Interviewer: What is the target, and where does the binder sit?

Designer: It is endonuclease III, a DNA repair enzyme, from Bacillota. A helical minibinder lies across several of its loops and neighbouring helices. Every structure and every shift in binding here comes from computation, not measurement.

Interviewer: The target sequence is MRVTKKIKAEQLRRLSIAYAGEGTMLKYTSPFTLLVAVILSAQCTDKRVNIITDRIFPRLDTPEKMGALTQAELEREIHDCGLYKSKAKNLLGMCHMLSEEYDGKVPEDFDKLVKLPGVGRKTANVVRSVVWGYPAIAVDTHVFRVANRLKLATGTTPLEVEEGLQKAIPKKDWSAAHHWLIWHGRRVCHARKPDCETCILQDVCPSCTVSVPPWKG

The 66-residue starting binder, our first baseline, is EPIKLTEKELKEFLEDMEEMLDNLPDMGKSELRKIEKEIQEDFEGYANPVIKEMFEKILAKIRALL

Backbone model:
Amino acid sequence: MRVTKKIKAEQLRRLSIAYAGEGTMLKYTSPFTLLVAVILSAQCTDKRVNIITDRIFPRLDTPEKMGALTQAELEREIHDCGLYKSKAKNLLGMCHMLSEEYDGKVPEDFDKLVKLPGVGRKTANVVRSVVWGYPAIAVDTHVFRVANRLKLATGTTPLEVEEGLQKAIPKKDWSAAHHWLIWHGRRVCHARKPDCETCILQDVCPSCTVSVPPWKG
Amino acid sequence: EPIKLTEKELKEFLEDMEEMLDNLPDMGKSELRKIEKEIQEDFEGYANPVIKEMFEKILAKIRALL
Repeated sequence: MRVTKKIKAEQLRRLSIAYAGEGTMLKYTSPFTLLVAVILSAQCTDKRVNIITDRIFPRLDTPEKMGALTQAELEREIHDCGLYKSKAKNLLGMCHMLSEEYDGKVPEDFDKLVKLPGVGRKTANVVRSVVWGYPAIAVDTHVFRVANRLKLATGTTPLEVEEGLQKAIPKKDWSAAHHWLIWHGRRVCHARKPDCETCILQDVCPSCTVSVPPWKG
Repeated sequence: EPIKLTEKELKEFLEDMEEMLDNLPDMGKSELRKIEKEIQEDFEGYANPVIKEMFEKILAKIRALL
């Protein structure tokens, strides 16, 4: 199946309806607490992250407060988060850099954000979009998989897929489309055994595993 | 000093790690190398041996993808 501009527009139209109003479930009160929550959310559900941050943010809501902890102390605070040693190391490094180089404030600039320990392109795009309203379409594993399977945007790297999504999606919709693609990947288009039988995109998806596509029959 | 998770925490941890395992084929090589290092750093951090077994499974799959 060839995925034309018309087919991409129909894919996006259906996604926009199915996932209308869906956004991040992560709780935060500031750019710093959002950044912490996003770092913790790597390989961890939003529900688990919110349990952790409800517990720690009353005491550890600034770089100075969190950065005053030892590695062992922060590990204990986030012990129920997967990869907690690595996350604690990144969080402390980030807190120290924010305190030392940015007067305790999360920088708005993309290039400064990605230099923070534990902050890659995806995290920087999410924080900039949520905090300052920059139109951004972050590419995590779900977005990467779904975009490639739909042929909405194709690539072997997250950057290639991001650039392709930026071309295929109107800029005003980038932040919303990020969430549509994430939720579709989580709920329907799984890495293993995608639920193509219930997928709203069956007849506009070149990767559909159920029956002969409508354009052939 | 190894972390001892509650039964509920362990169940949710293993579910998160299974989701990671399923997503590994969709990751780029630089991200796979980063996760490999992070798991190696955390490898001895938990008391329950089921977590080490899960980490070994994830590491084996990462190495096969690299």

Binder Tyr46 rests against target Tyr84 and hydrogen-bonds to the Cys81 backbone. Does Y46I undermine what the baseline does well?

Designer: Yes, it is predicted to. No reliable bound arrangement emerges. Isoleucine lacks both the ring and the hydroxyl, which probably help seat this loop.

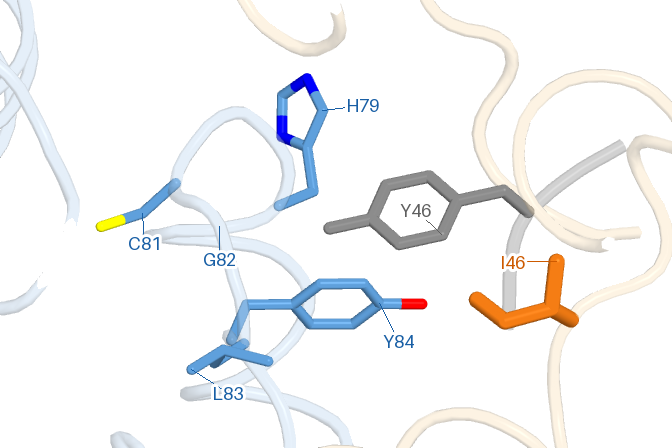
Y46I near target Cys81 and Tyr84, with the old side chain gray, the new one orange and target residues blue. These views use one predicted model apiece and draw its polar contacts as dashes; the text follows the consensus of the predictions, so the two can differ.

Interviewer: Binder Asp26, in a loop, forms a salt bridge with target Arg145. Would D26R make the binder better?

Designer: Probably not; it looks worse, and its placement becomes uncertain. A positive charge facing Arg145 is likely repelled.

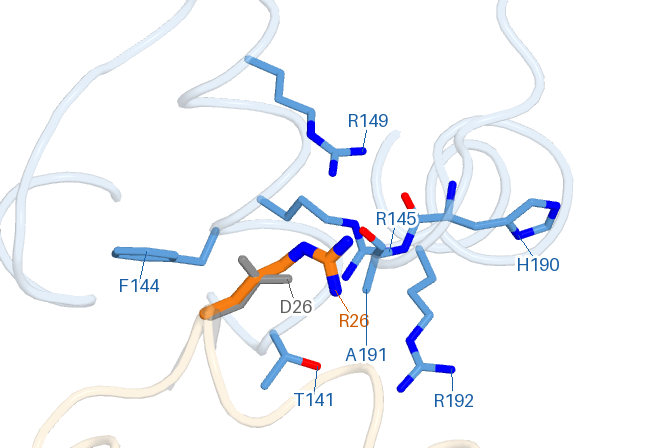
D26R, overlaid on the earlier design's pose, near target Arg145, Arg149 and Arg192.

Interviewer: Ile35, in the binder's second helix, grazes target Gln43. Does I35V help or hurt?

Designer: Neither, by prediction, so the baseline stays. Valine makes no lasting contact. Binder Asp16 leaves target Cys44 and binder Tyr46 loses its bond to Cys81, apparently at little cost.

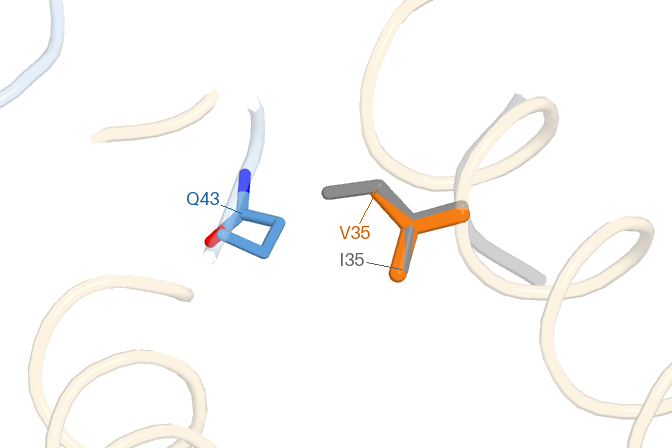
I35V beside target Gln43.

Interviewer: Leu5, in the binder's opening loop, leans on target Asp80. Does L5E undermine the baseline?

Designer: Yes, predicted binding is worse, with no dependable pose. Setting one carboxylate beside another probably causes repulsion.

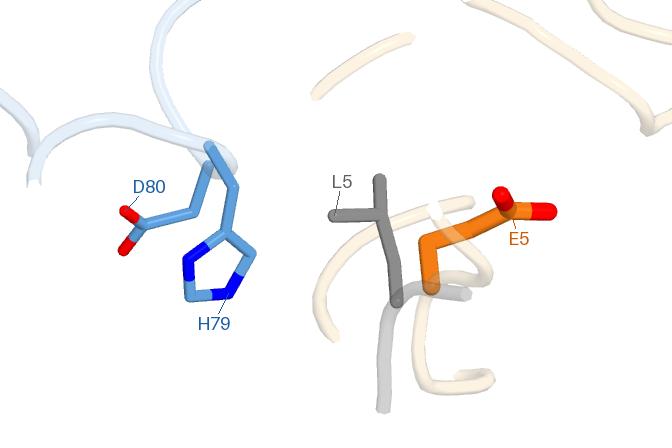
L5E beside target His79 and Asp80.

Interviewer: Ile51 and Phe55, in the binder's third helix, have no consistent target contact. Would I51V with F55Y improve the design?

Designer: Probably, yes, and both enter the baseline. Val51 still makes no stable contact and Tyr55 only brushes target Leu83. The contacts don't explain the gain, and neither change can be credited alone.

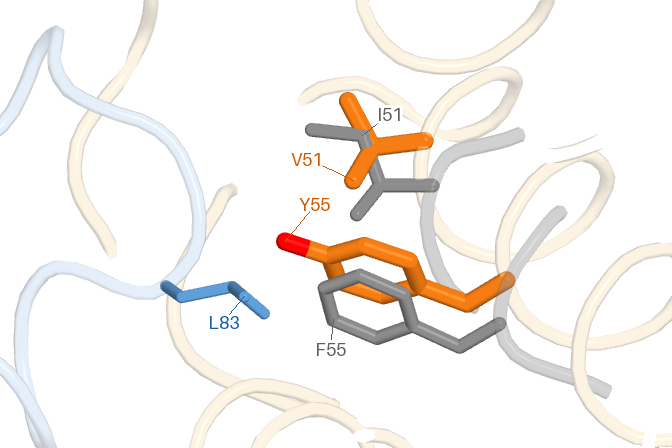
F55Y and I51V, shown with target Leu83.

Interviewer: Phe13, in the binder's first helix, covers target Gly82, while binder Asp26 pairs with Arg145. Do F13M and D26E together help or hurt?

Designer: They hurt, in the prediction. Glu26 keeps the salt bridge, but Met13 only skims the target loop from His79 to Gly82. Binder Leu5 loses Asp80, and Tyr46 its bond to Cys81. Looser packing may be responsible, though this design cannot separate the changes.

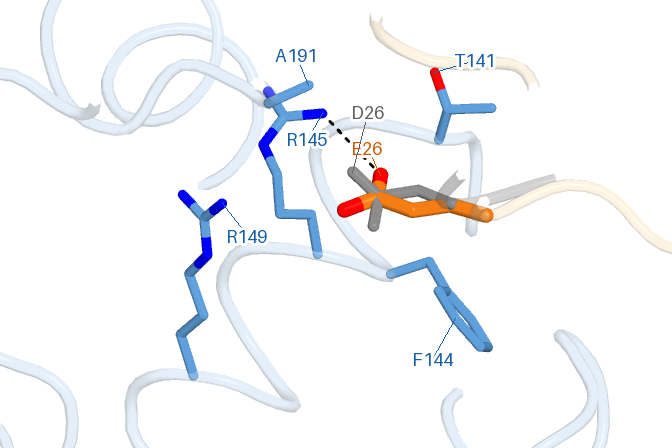
D26E near target Phe144, Arg145 and Arg149.

Interviewer: Binder Glu1 has no regular partner, and Leu5 touches target Asp80. Does E1K with L5I undermine the baseline?

Designer: Yes, the predicted loss is large. Neither new residue holds onto the target. Binder Glu12 gains packing with Arg48 and Asp16 a hydrogen bond to Thr45, but binder Asp42 loses packing with Lys85 and Tyr46 its Cys81 bond. Leucine's shape may matter, although Lys1 could share the blame.

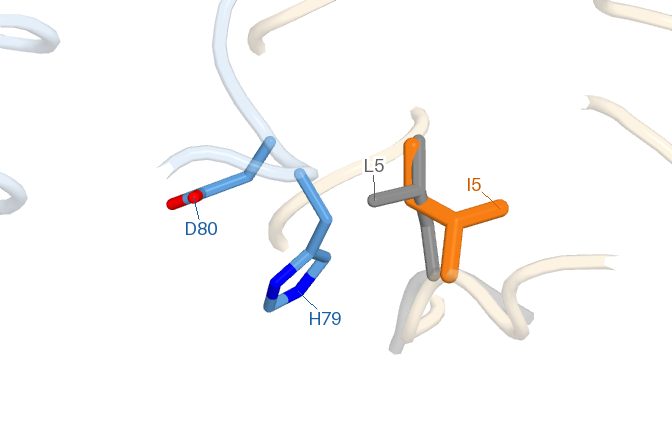
L5I beside target His79 and Asp80.

Interviewer: Would F13M alone, replacing the ring over target Gly82, make the binder better?

Designer: Probably not; it looks worse. Met13 settles against target Asp80, which binder Leu5 no longer touches, and Tyr46 loses its Cys81 bond. Binder Glu12 and Ile35 gain packing with Arg48 and Gln43. A flat ring probably fits over glycine's exposed backbone better than a flexible chain does.

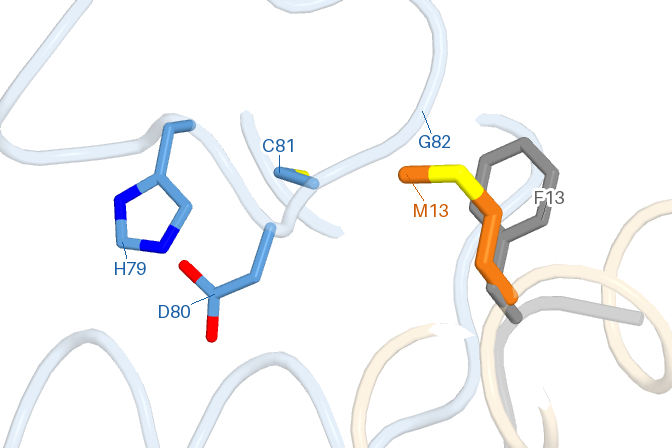
F13M near target Asp80, Cys81 and Gly82.

Interviewer: Back at binder Ile35, lightly touching target Gln43, does I35A help or hurt?

Designer: It is expected to hurt. Ala35 has no persistent contact. Binder Ile39 picks up Leu83, but Asp42 loses its Lys85 packing and Tyr46 its Cys81 bond. Since valine is tolerated, some bulk here may support the helix's position.

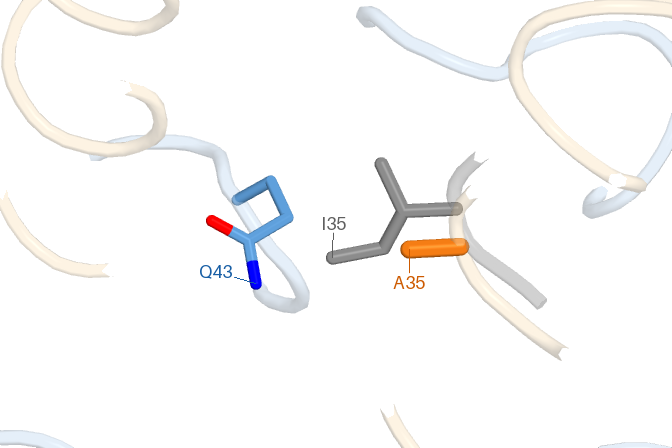
I35A beside target Gln43.

Interviewer: D26F replaces the binder aspartate paired with target Arg145. Does that undermine what the baseline does well?

Designer: No, it is predicted to build on it, and Phe26 joins the baseline. The ring lies against target Arg145 and Ala191. Aromatic rings can pack favourably along arginine, and that broader contact plausibly outweighs the lost salt bridge.

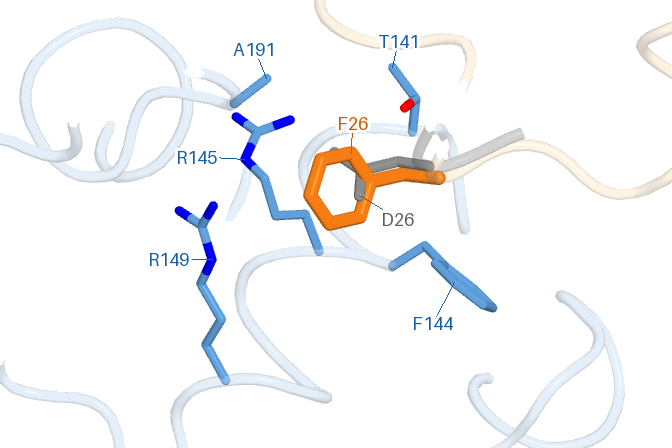
D26F near target Phe144, Arg145 and Ala191.

Interviewer: Asp42, in the binder's second helix, hydrogen-bonds to the backbone of target Leu83, Tyr84 and Lys85. Would D42T be an improvement?

Designer: Probably not; it looks far worse. Thr42 touches Leu83 and Tyr84 without those bonds, and binder Tyr46 loses a bond the baseline makes to the target's His79 backbone. A carboxylate suits the backbone NH groups at the start of a helix, a role threonine apparently cannot fill.

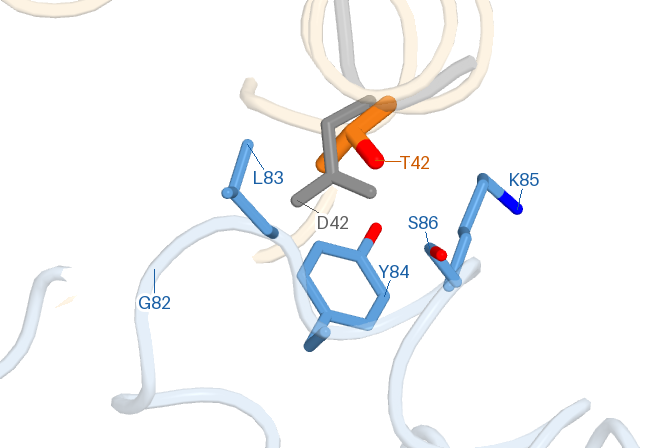
D42T beside target Leu83, Tyr84 and Lys85.

Interviewer: Binder Ile3, in the opening loop, contacts target His79 and Tyr84, while Met20, in the first helix, meets Gln43. Do I3L and M20S help or hurt?

Designer: They hurt predicted binding badly. Leu3 keeps the same partners and Ser20 hydrogen-bonds to Gln43, which binder Ile35 now also presses against. Binder Glu19 loses a hydrogen bond to target His142. Losing methionine's bulk may be costly, but neither change is isolated.

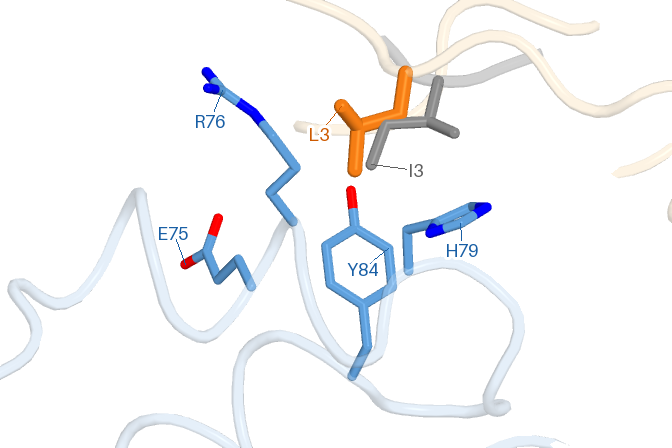
I3L near target His79 and Tyr84.

Interviewer: Does I3F, at that same contact with target His79 and Tyr84, undermine the baseline?

Designer: No, the prediction improves, and Phe3 is carried forward. It keeps both partners and reaches target Glu75 and Arg76. The larger ring probably covers this patch more fully.

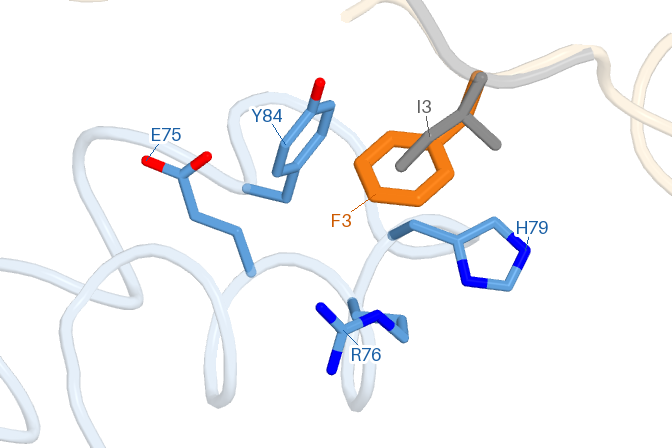
I3F near target Glu75, Arg76, His79 and Tyr84.

Interviewer: Binder Asp42 still grips the target backbone from Leu83 to Lys85. Would D42N make the binder better?

Designer: Probably not; it looks much worse. Asn42 merely touches Lys85. Binder Leu5, Ile39 and Tyr46 gain packing, but Glu19, Gly45 and Tyr46 lose hydrogen bonds. Asparagine is nearly aspartate's size, so the charged group, with both oxygens accepting bonds, seems to be what counts.

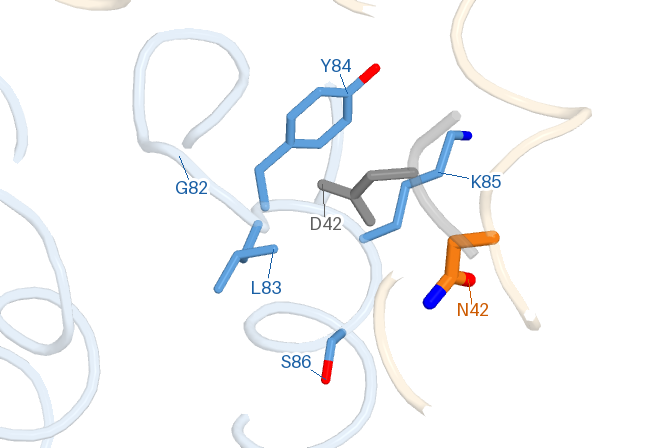
D42N beside target Leu83, Tyr84 and Lys85.

Interviewer: Binder Tyr46 now bonds to the backbone of target His79 and Cys81 and nestles against His79 and Tyr84. On this baseline, does Y46I help or hurt?

Designer: It is predicted to hurt greatly. Ile46 makes no sustained contact, and neighbouring Gly45 loses its backbone bond to target Tyr84. Gains elsewhere apparently cannot replace the tyrosine.

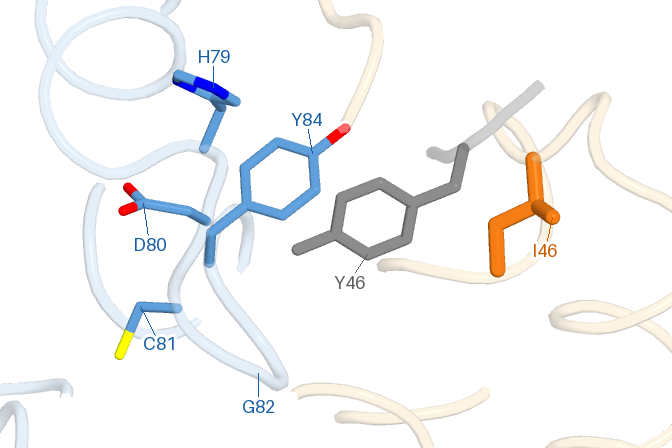
Y46I near target His79, Cys81 and Tyr84.

Interviewer: Which design comes out best overall?

Designer: The one carrying I3F, D26F, I51V and F55Y. It is predicted to be far better than the start, with a confidently modelled interface. Its sequence is EPFKLTEKELKEFLEDMEEMLDNLPFMGKSELRKIEKEIQEDFEGYANPVVKEMYEKILAKIRALL

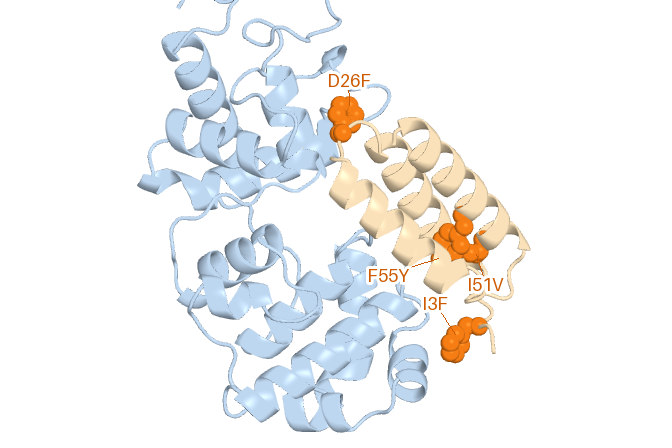
The whole final complex, with the target pale blue, the binder pale orange and side chains that differ from the start as orange spheres.

Interviewer: So what does this target want from a binder?

Designer: The predictions favor aspartate at binder position 42 and tyrosine at 46, both bonding to the target backbone between His79 and Lys85. They favor phenylalanine at 3 against target Glu75, Arg76, His79 and Tyr84, at 13 over Gly82, and at 26 against Phe144, Arg145 and Ala191. They also support leucine at 5, isoleucine or valine at 35, Val51 and Tyr55 as a pair, and, less certainly, methionine at 20.

They disfavor adding like charges beside target Asp80 or Arg145, trimming binder position 35 to alanine, and removing the rings at 13 or 46. At 42, they argue against even a substitute as similar as asparagine.